# Redesigning a minibinder against cysteine desulfurase

The starting design is a 76-residue minibinder that lays two helices against a cysteine desulfurase from Bacillales. All structures and binding outcomes here are computational estimates, not measurements.

Target sequence: MYYLDYSATTPLSPLCLDVYQKTAQLAFANSNSLHTFGLEARAILEQARTKFASLLRLTEEELYFTGSGSESNFLAIVSLAFAYRNKGQHLVSTKTEHPSVLEALHYLEKHGYEITYVPVTEEGNVTVEALRASLRPDTVLASIAVASSEIGTVQDIAHLSNVLRSRGILFHSDCVQALGKIEIDFSLLDAASFSAHKLYAPKGTGAVYLSKRLHWRGFYEQARHESGFRPGTVDTPAVAAFASAVEHALSIRKTRMAELAELRDTIIRQLTATGHFQLVGSKKERLPFHIGMLVKGWSGQQFMLECDRAGFAIATGSACQAGQTSPPLSLLALGLTNEQADRYVRVTLGEPTTEDEVGMFIEHCTKIVCR

Starting binder: MSEREKKRRRLLKIDLKIQIKYVIKSARKVISILEELQKEGIDEVDVKRLIENLKYYITQLKYDLEDLKEVIEALE

On the binder's first helix, L11 and L12 rest on target L39, while K7, D15 and K21 form salt bridges with target E40, R42 and E60, respectively. Binder Y22 hydrogen-bonds to target E46 and R49. On the second helix, Y56 and Y57 meet the target loop around W216.

Below, target residues are labelled as such, and all others belong to the binder. Each mutant is built on the running best and compared with it.

## R to Y at position 8, I to F at 18, Y to W at 56, Y to H at 57

This mutant is predicted to boost binding and becomes the running best. Y8 keeps a backbone hydrogen bond to target L34 and adds packing against target H35, T36 and L39. F18 reaches target A43. The larger W56 extends to target E221 and moves its backbone hydrogen bond from target G228 to Y220, while H57 still bonds to target W216. Broader aromatic packing may help, though no single mutation can take the credit.

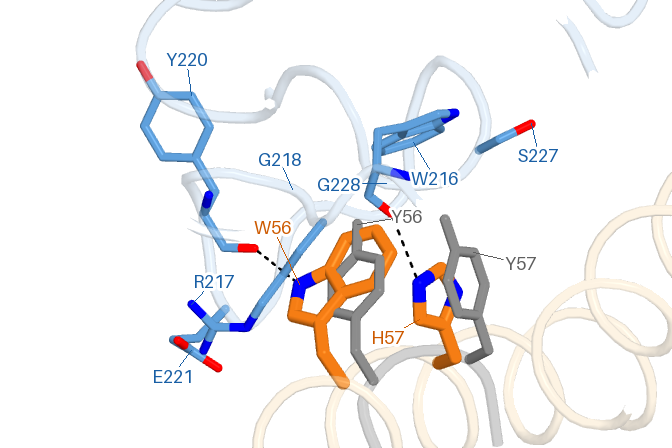
Y to W at 56 and Y to H at 57, old side chains gray and new orange, with target residues including W216 and Y220 blue. Dashes in these pictures mark polar contacts in a single prediction; some don't hold up in repeat predictions, and the text doesn't count them.

## D to F at position 15, K to N at 21

The pair is predicted to diminish binding and is dropped. F15 lies against target L34, L39 and R42, but neither new side chain is charged, so the salt bridges to target R42 and E60 disappear. The added packing apparently cannot compensate.

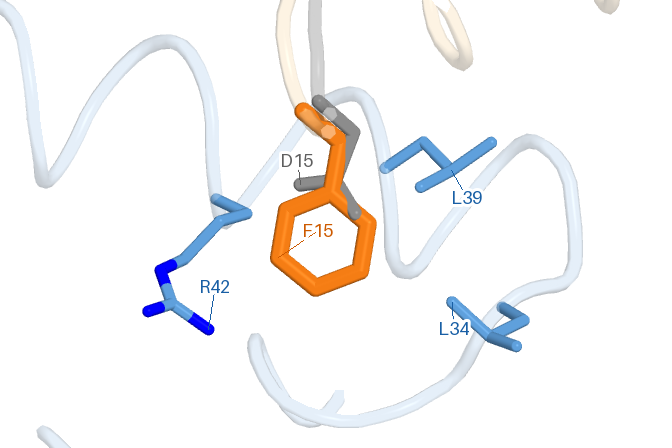
D to F at 15, with target L34, L39 and R42.

## K to A at position 25, K to R at 29

The result is a better predicted binder, and both mutations are kept. A25 gives up lysine's hydrogen bonds but still touches target E61. R29 trades backbone hydrogen bonds for packing along target L214, H215 and W216, a surface that may suit arginine's flat tip.

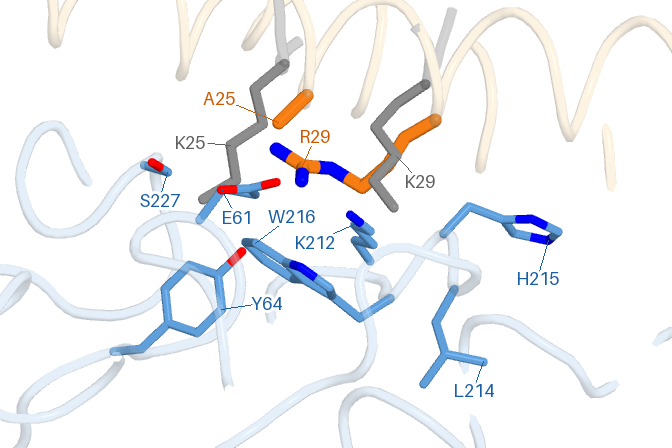
K to A at 25 and K to R at 29, with target E61, H215 and W216.

## Y to D at position 22, W to F at 56

These mutations are predicted to be harmful and are discarded. D22 pairs with target R42 but loses tyrosine's packing and its hydrogen bonds to target E46 and R49, while D15 loses its salt bridge. F56 lacks a side-chain donor, and the bond to target Y220 goes.

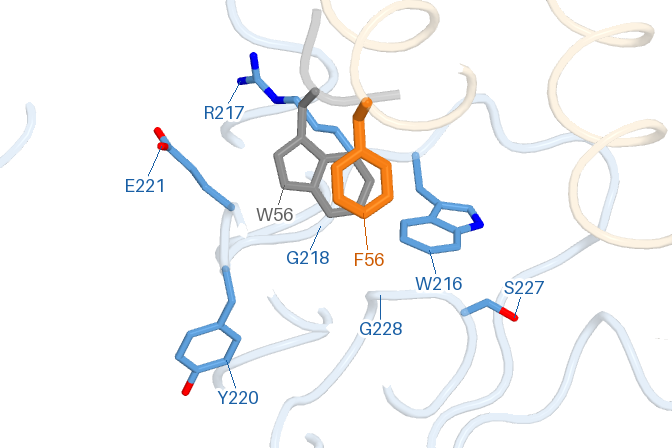
W to F at 56, with target W216, R217 and Y220.

## W to Y at position 56, Q to L at 60

The changes are predicted to be tolerated without gain, so the running best stands. Y56 hydrogen-bonds to the backbone of target G218 and G228, and L60 leans on target W216. These contacts may offset the loss of tryptophan.

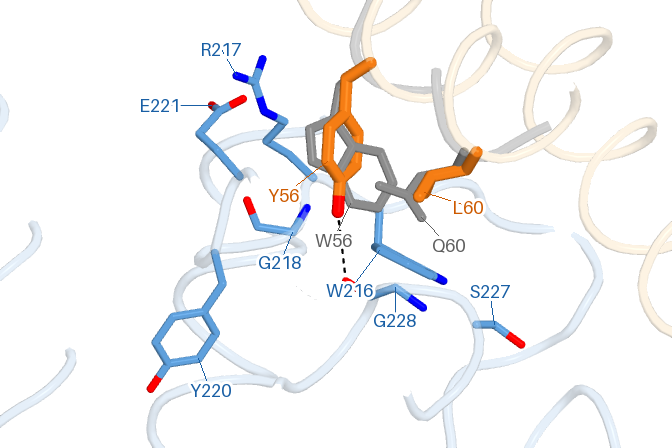
W to Y at 56 and Q to L at 60, with target W216, G218 and G228.

## D to Y at position 15, Y to R at 22, R to K at 28, R to M at 29

By the model, this mutant is far less likely to bind, and it is set aside. Y15 replaces the salt bridge to target R42 with a hydrogen bond and packing. R22 leaves tyrosine's partners for target S227, M29 retains only target H215, and K28 makes no lasting contact. The first helix's combined losses probably matter.

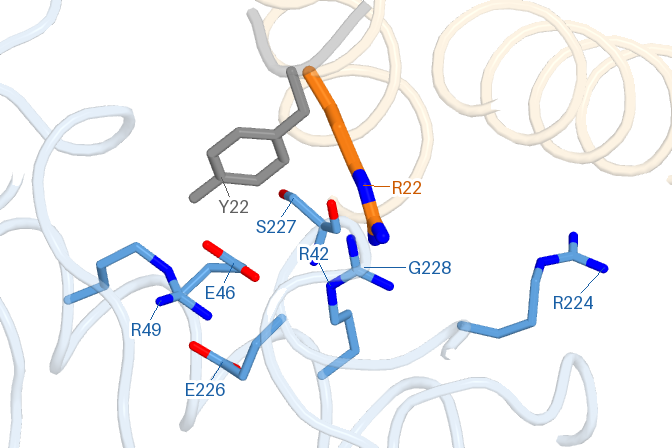
Y to R at 22, with target E46, R49 and S227.

## I to M at position 33, E to W at 36

The pair is predicted to be harmless but no better, and is not kept. M33 touches target H215 as isoleucine does. W36 exchanges a salt bridge with target K87 for packing on target N86, apparently an even trade.

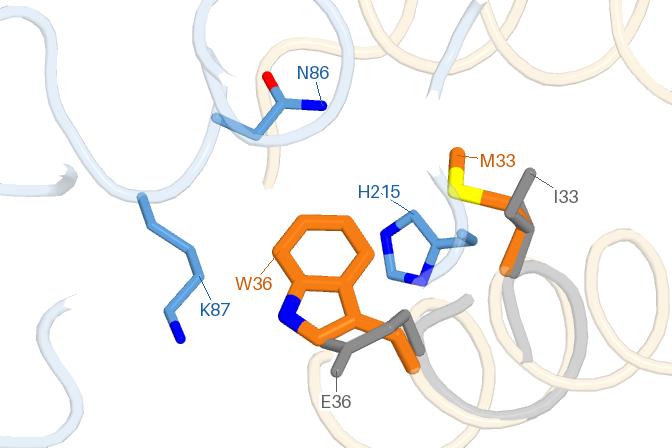
I to M at 33 and E to W at 36, with target N86, K87 and H215.

## Y to D at position 22, Y to N at 63

Predicted binding diminishes sharply, leaving the running best unchanged. D22 again swaps tyrosine's network for a salt bridge with target R42. N63 stays against target R224 but loses a hydrogen bond to target Q222. The recurring losses suggest that Y22 matters, although it is never changed alone.

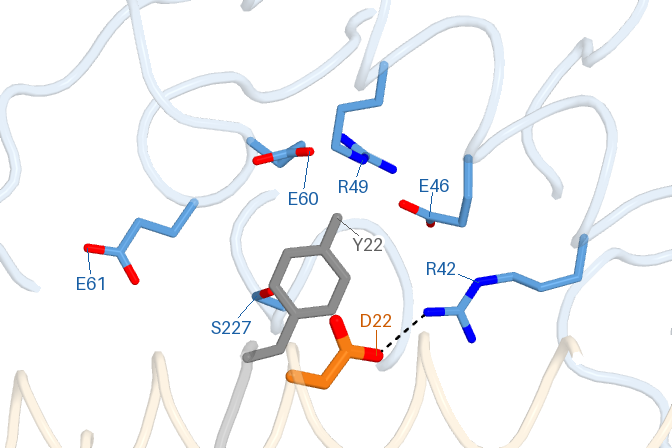
Y to D at 22, with target R42, E46 and R49.

## F to R at position 18, V to S at 71

This mutant is about as likely to bind, by the model, and is not adopted. R18 preserves packing on target E46 but brings positive charge near target R42, whose salt bridge to D15 breaks. S71 loses only a marginal contact. The contacts do not explain why this costs so little.

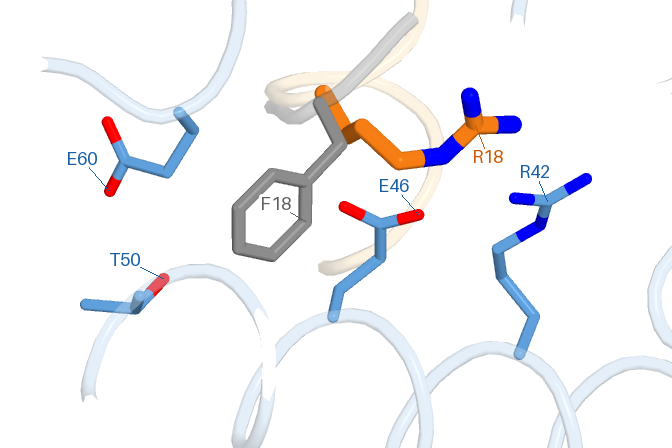
F to R at 18, with target R42 and E46.

## R to H at position 4, Y to Q at 63

Together these are predicted to be advantageous and carry forward. H4 settles against target T36, whereas arginine has no stable partner. Q63 keeps packing on target R224 and hydrogen-bonds to it instead of target Q222. Either contact could contribute.

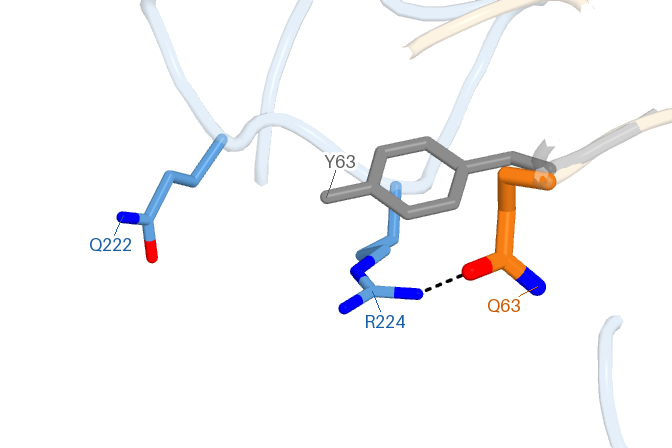
Y to Q at 63, with target Q222 and R224.

## D to A at position 15, F to L at 18, Q to Y at 63

The mutant is a much poorer predicted binder and is dropped. A15 only grazes target L39 and R42, L18 no longer reaches target E60, and Y63 forfeits the hydrogen bond to target R224. K21 and Y22 also lose packing on target E60, suggesting a looser first helix.

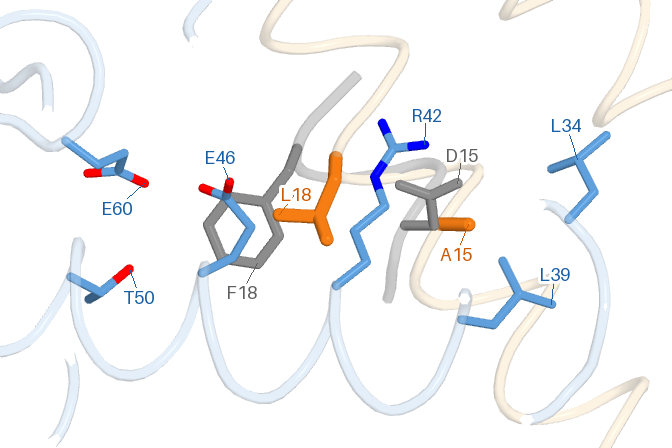
D to A at 15 and F to L at 18, with target L39, R42, E46 and E60.

## I to A at position 14, A to R at 25

These mutations are predicted to be very damaging and are rejected. A14 loses a glancing contact with target A43. R25 gains target Y64 and S227, but F18 and K21 lose packing on target E60, and Y22 loses its bond to target R49. The long arginine may displace its neighbours.

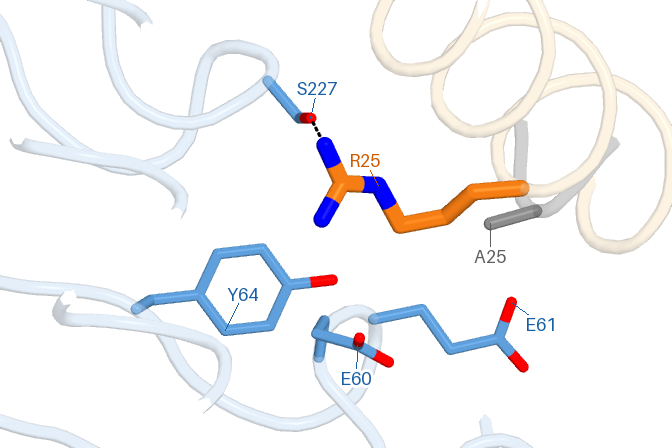
A to R at 25, with target E61, Y64 and S227.

## W to F at position 56, H to I at 57, Q to H at 60

This second-helix set is predicted to be harmful and is not retained. H60 shifts from target S227 to G228. The nonpolar F56 and I57 give up hydrogen bonds to the backbone of target Y220 and W216, which suggests that this loop favors polar partners as well as packing.

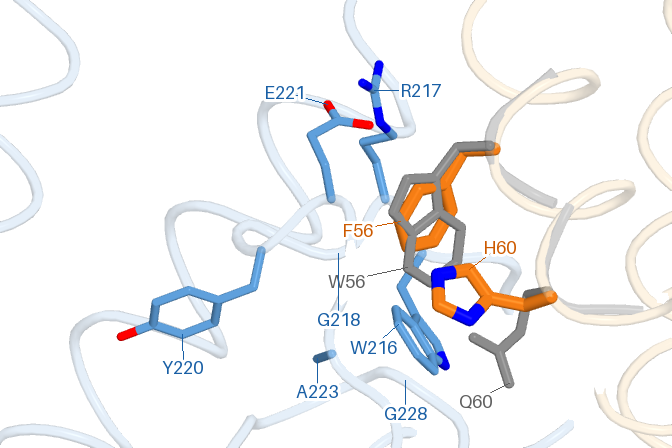
W to F at 56 and Q to H at 60, with target W216, Y220 and G228.

## D to A at position 15, H to Q at 57, V to I at 71

The combination is predicted to be helpful and becomes the running best. A15 touches target R42, Q57 preserves the backbone bond to target W216, and I71 stays peripheral. Q19 and Q60 gain hydrogen bonds to target R42 and S227, respectively. Since A15 also appears in a much poorer mutant, the accompanying mutations probably matter.

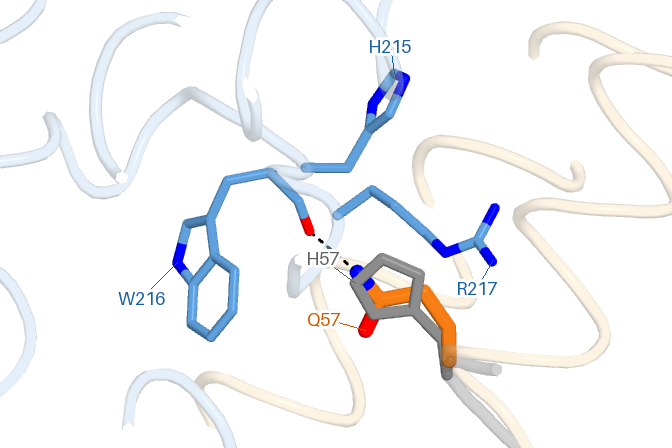
H to Q at 57, with target H215, W216 and R217.

## F to I at position 18, R to M at 29, W to H at 56

This mutant is predicted to diminish binding greatly and is discarded. M29 keeps arginine's packing partners, but I18 loses target E60, and H56 loses target W216, Y220 and E221. Shrinking two large aromatics plausibly leaves both helices less well seated.

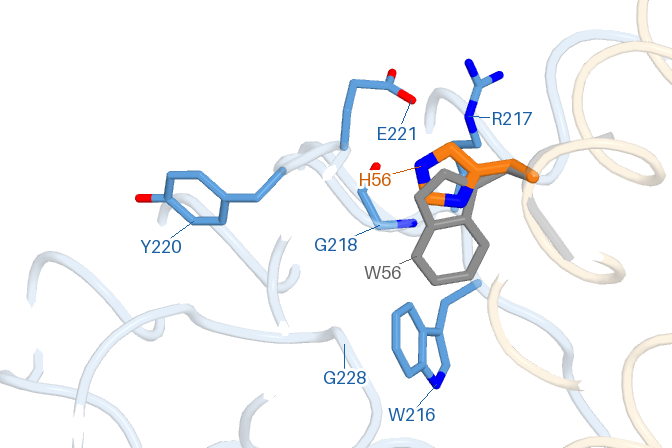
W to H at 56, with target W216, Y220 and E221.

## K to R at position 7, Y to F at 8

The pair is predicted to be tolerated, with no gain to carry forward. R7 maintains the salt bridge to target E40. F8 keeps the ring's packing without the hydrogen bond to target L34, suggesting that the hydroxyl is dispensable.

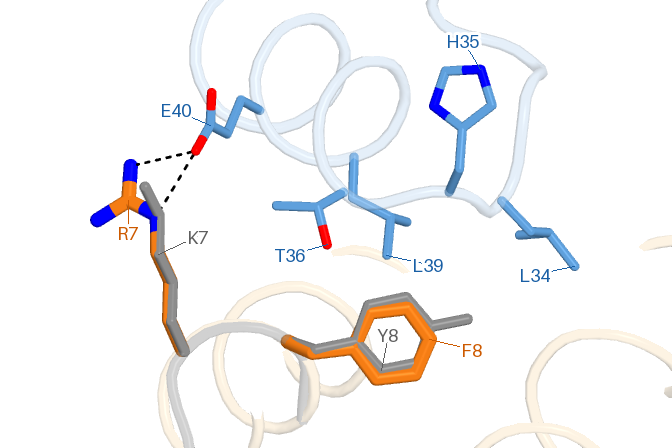
K to R at 7 and Y to F at 8, with target L34, L39 and E40.

## The final design and what the target favors

The best design overall carries H4, Y8, A15, F18, A25, R29, W56, Q57, Q63 and I71, and is a far better predicted binder than the start.

Final binder: MSEHEKKYRRLLKIALKFQIKYVIASARRVISILEELQKEGIDEVDVKRLIENLKWQITQLKQDLEDLKEIIEALE

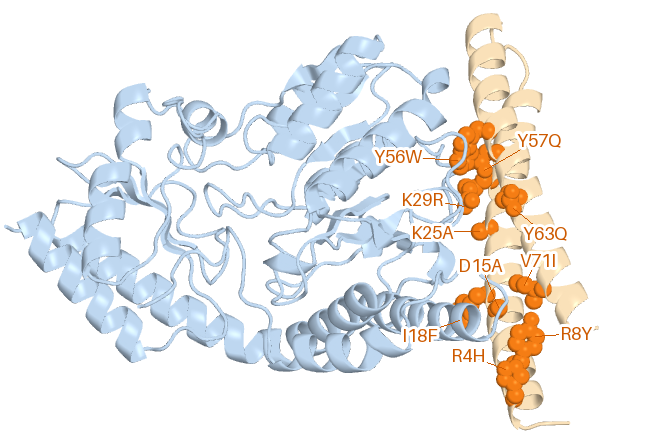
The final complex, with the target pale blue, the binder pale orange and the mutated side chains as orange spheres.

Because mutations always come in groups, individual preferences are inferences. On the first helix, the predictions favor a positive residue at 7 facing target E40, an aromatic at 8 against target H35 and L39, K21 beside target E60, and Y22 bonding to target E46 and R49. They also favor a small residue at 25 paired with R29, and a far-reaching side chain at 18, where phenylalanine or arginine serves.

On the second helix, they favor a large aromatic that can hydrogen-bond at 56, a polar partner for the backbone of target W216 at 57, and glutamine at 63 beside target R224. They disfavor a charged residue at 22, leucine or isoleucine at 18, arginine at 25, and phenylalanine or histidine at 56.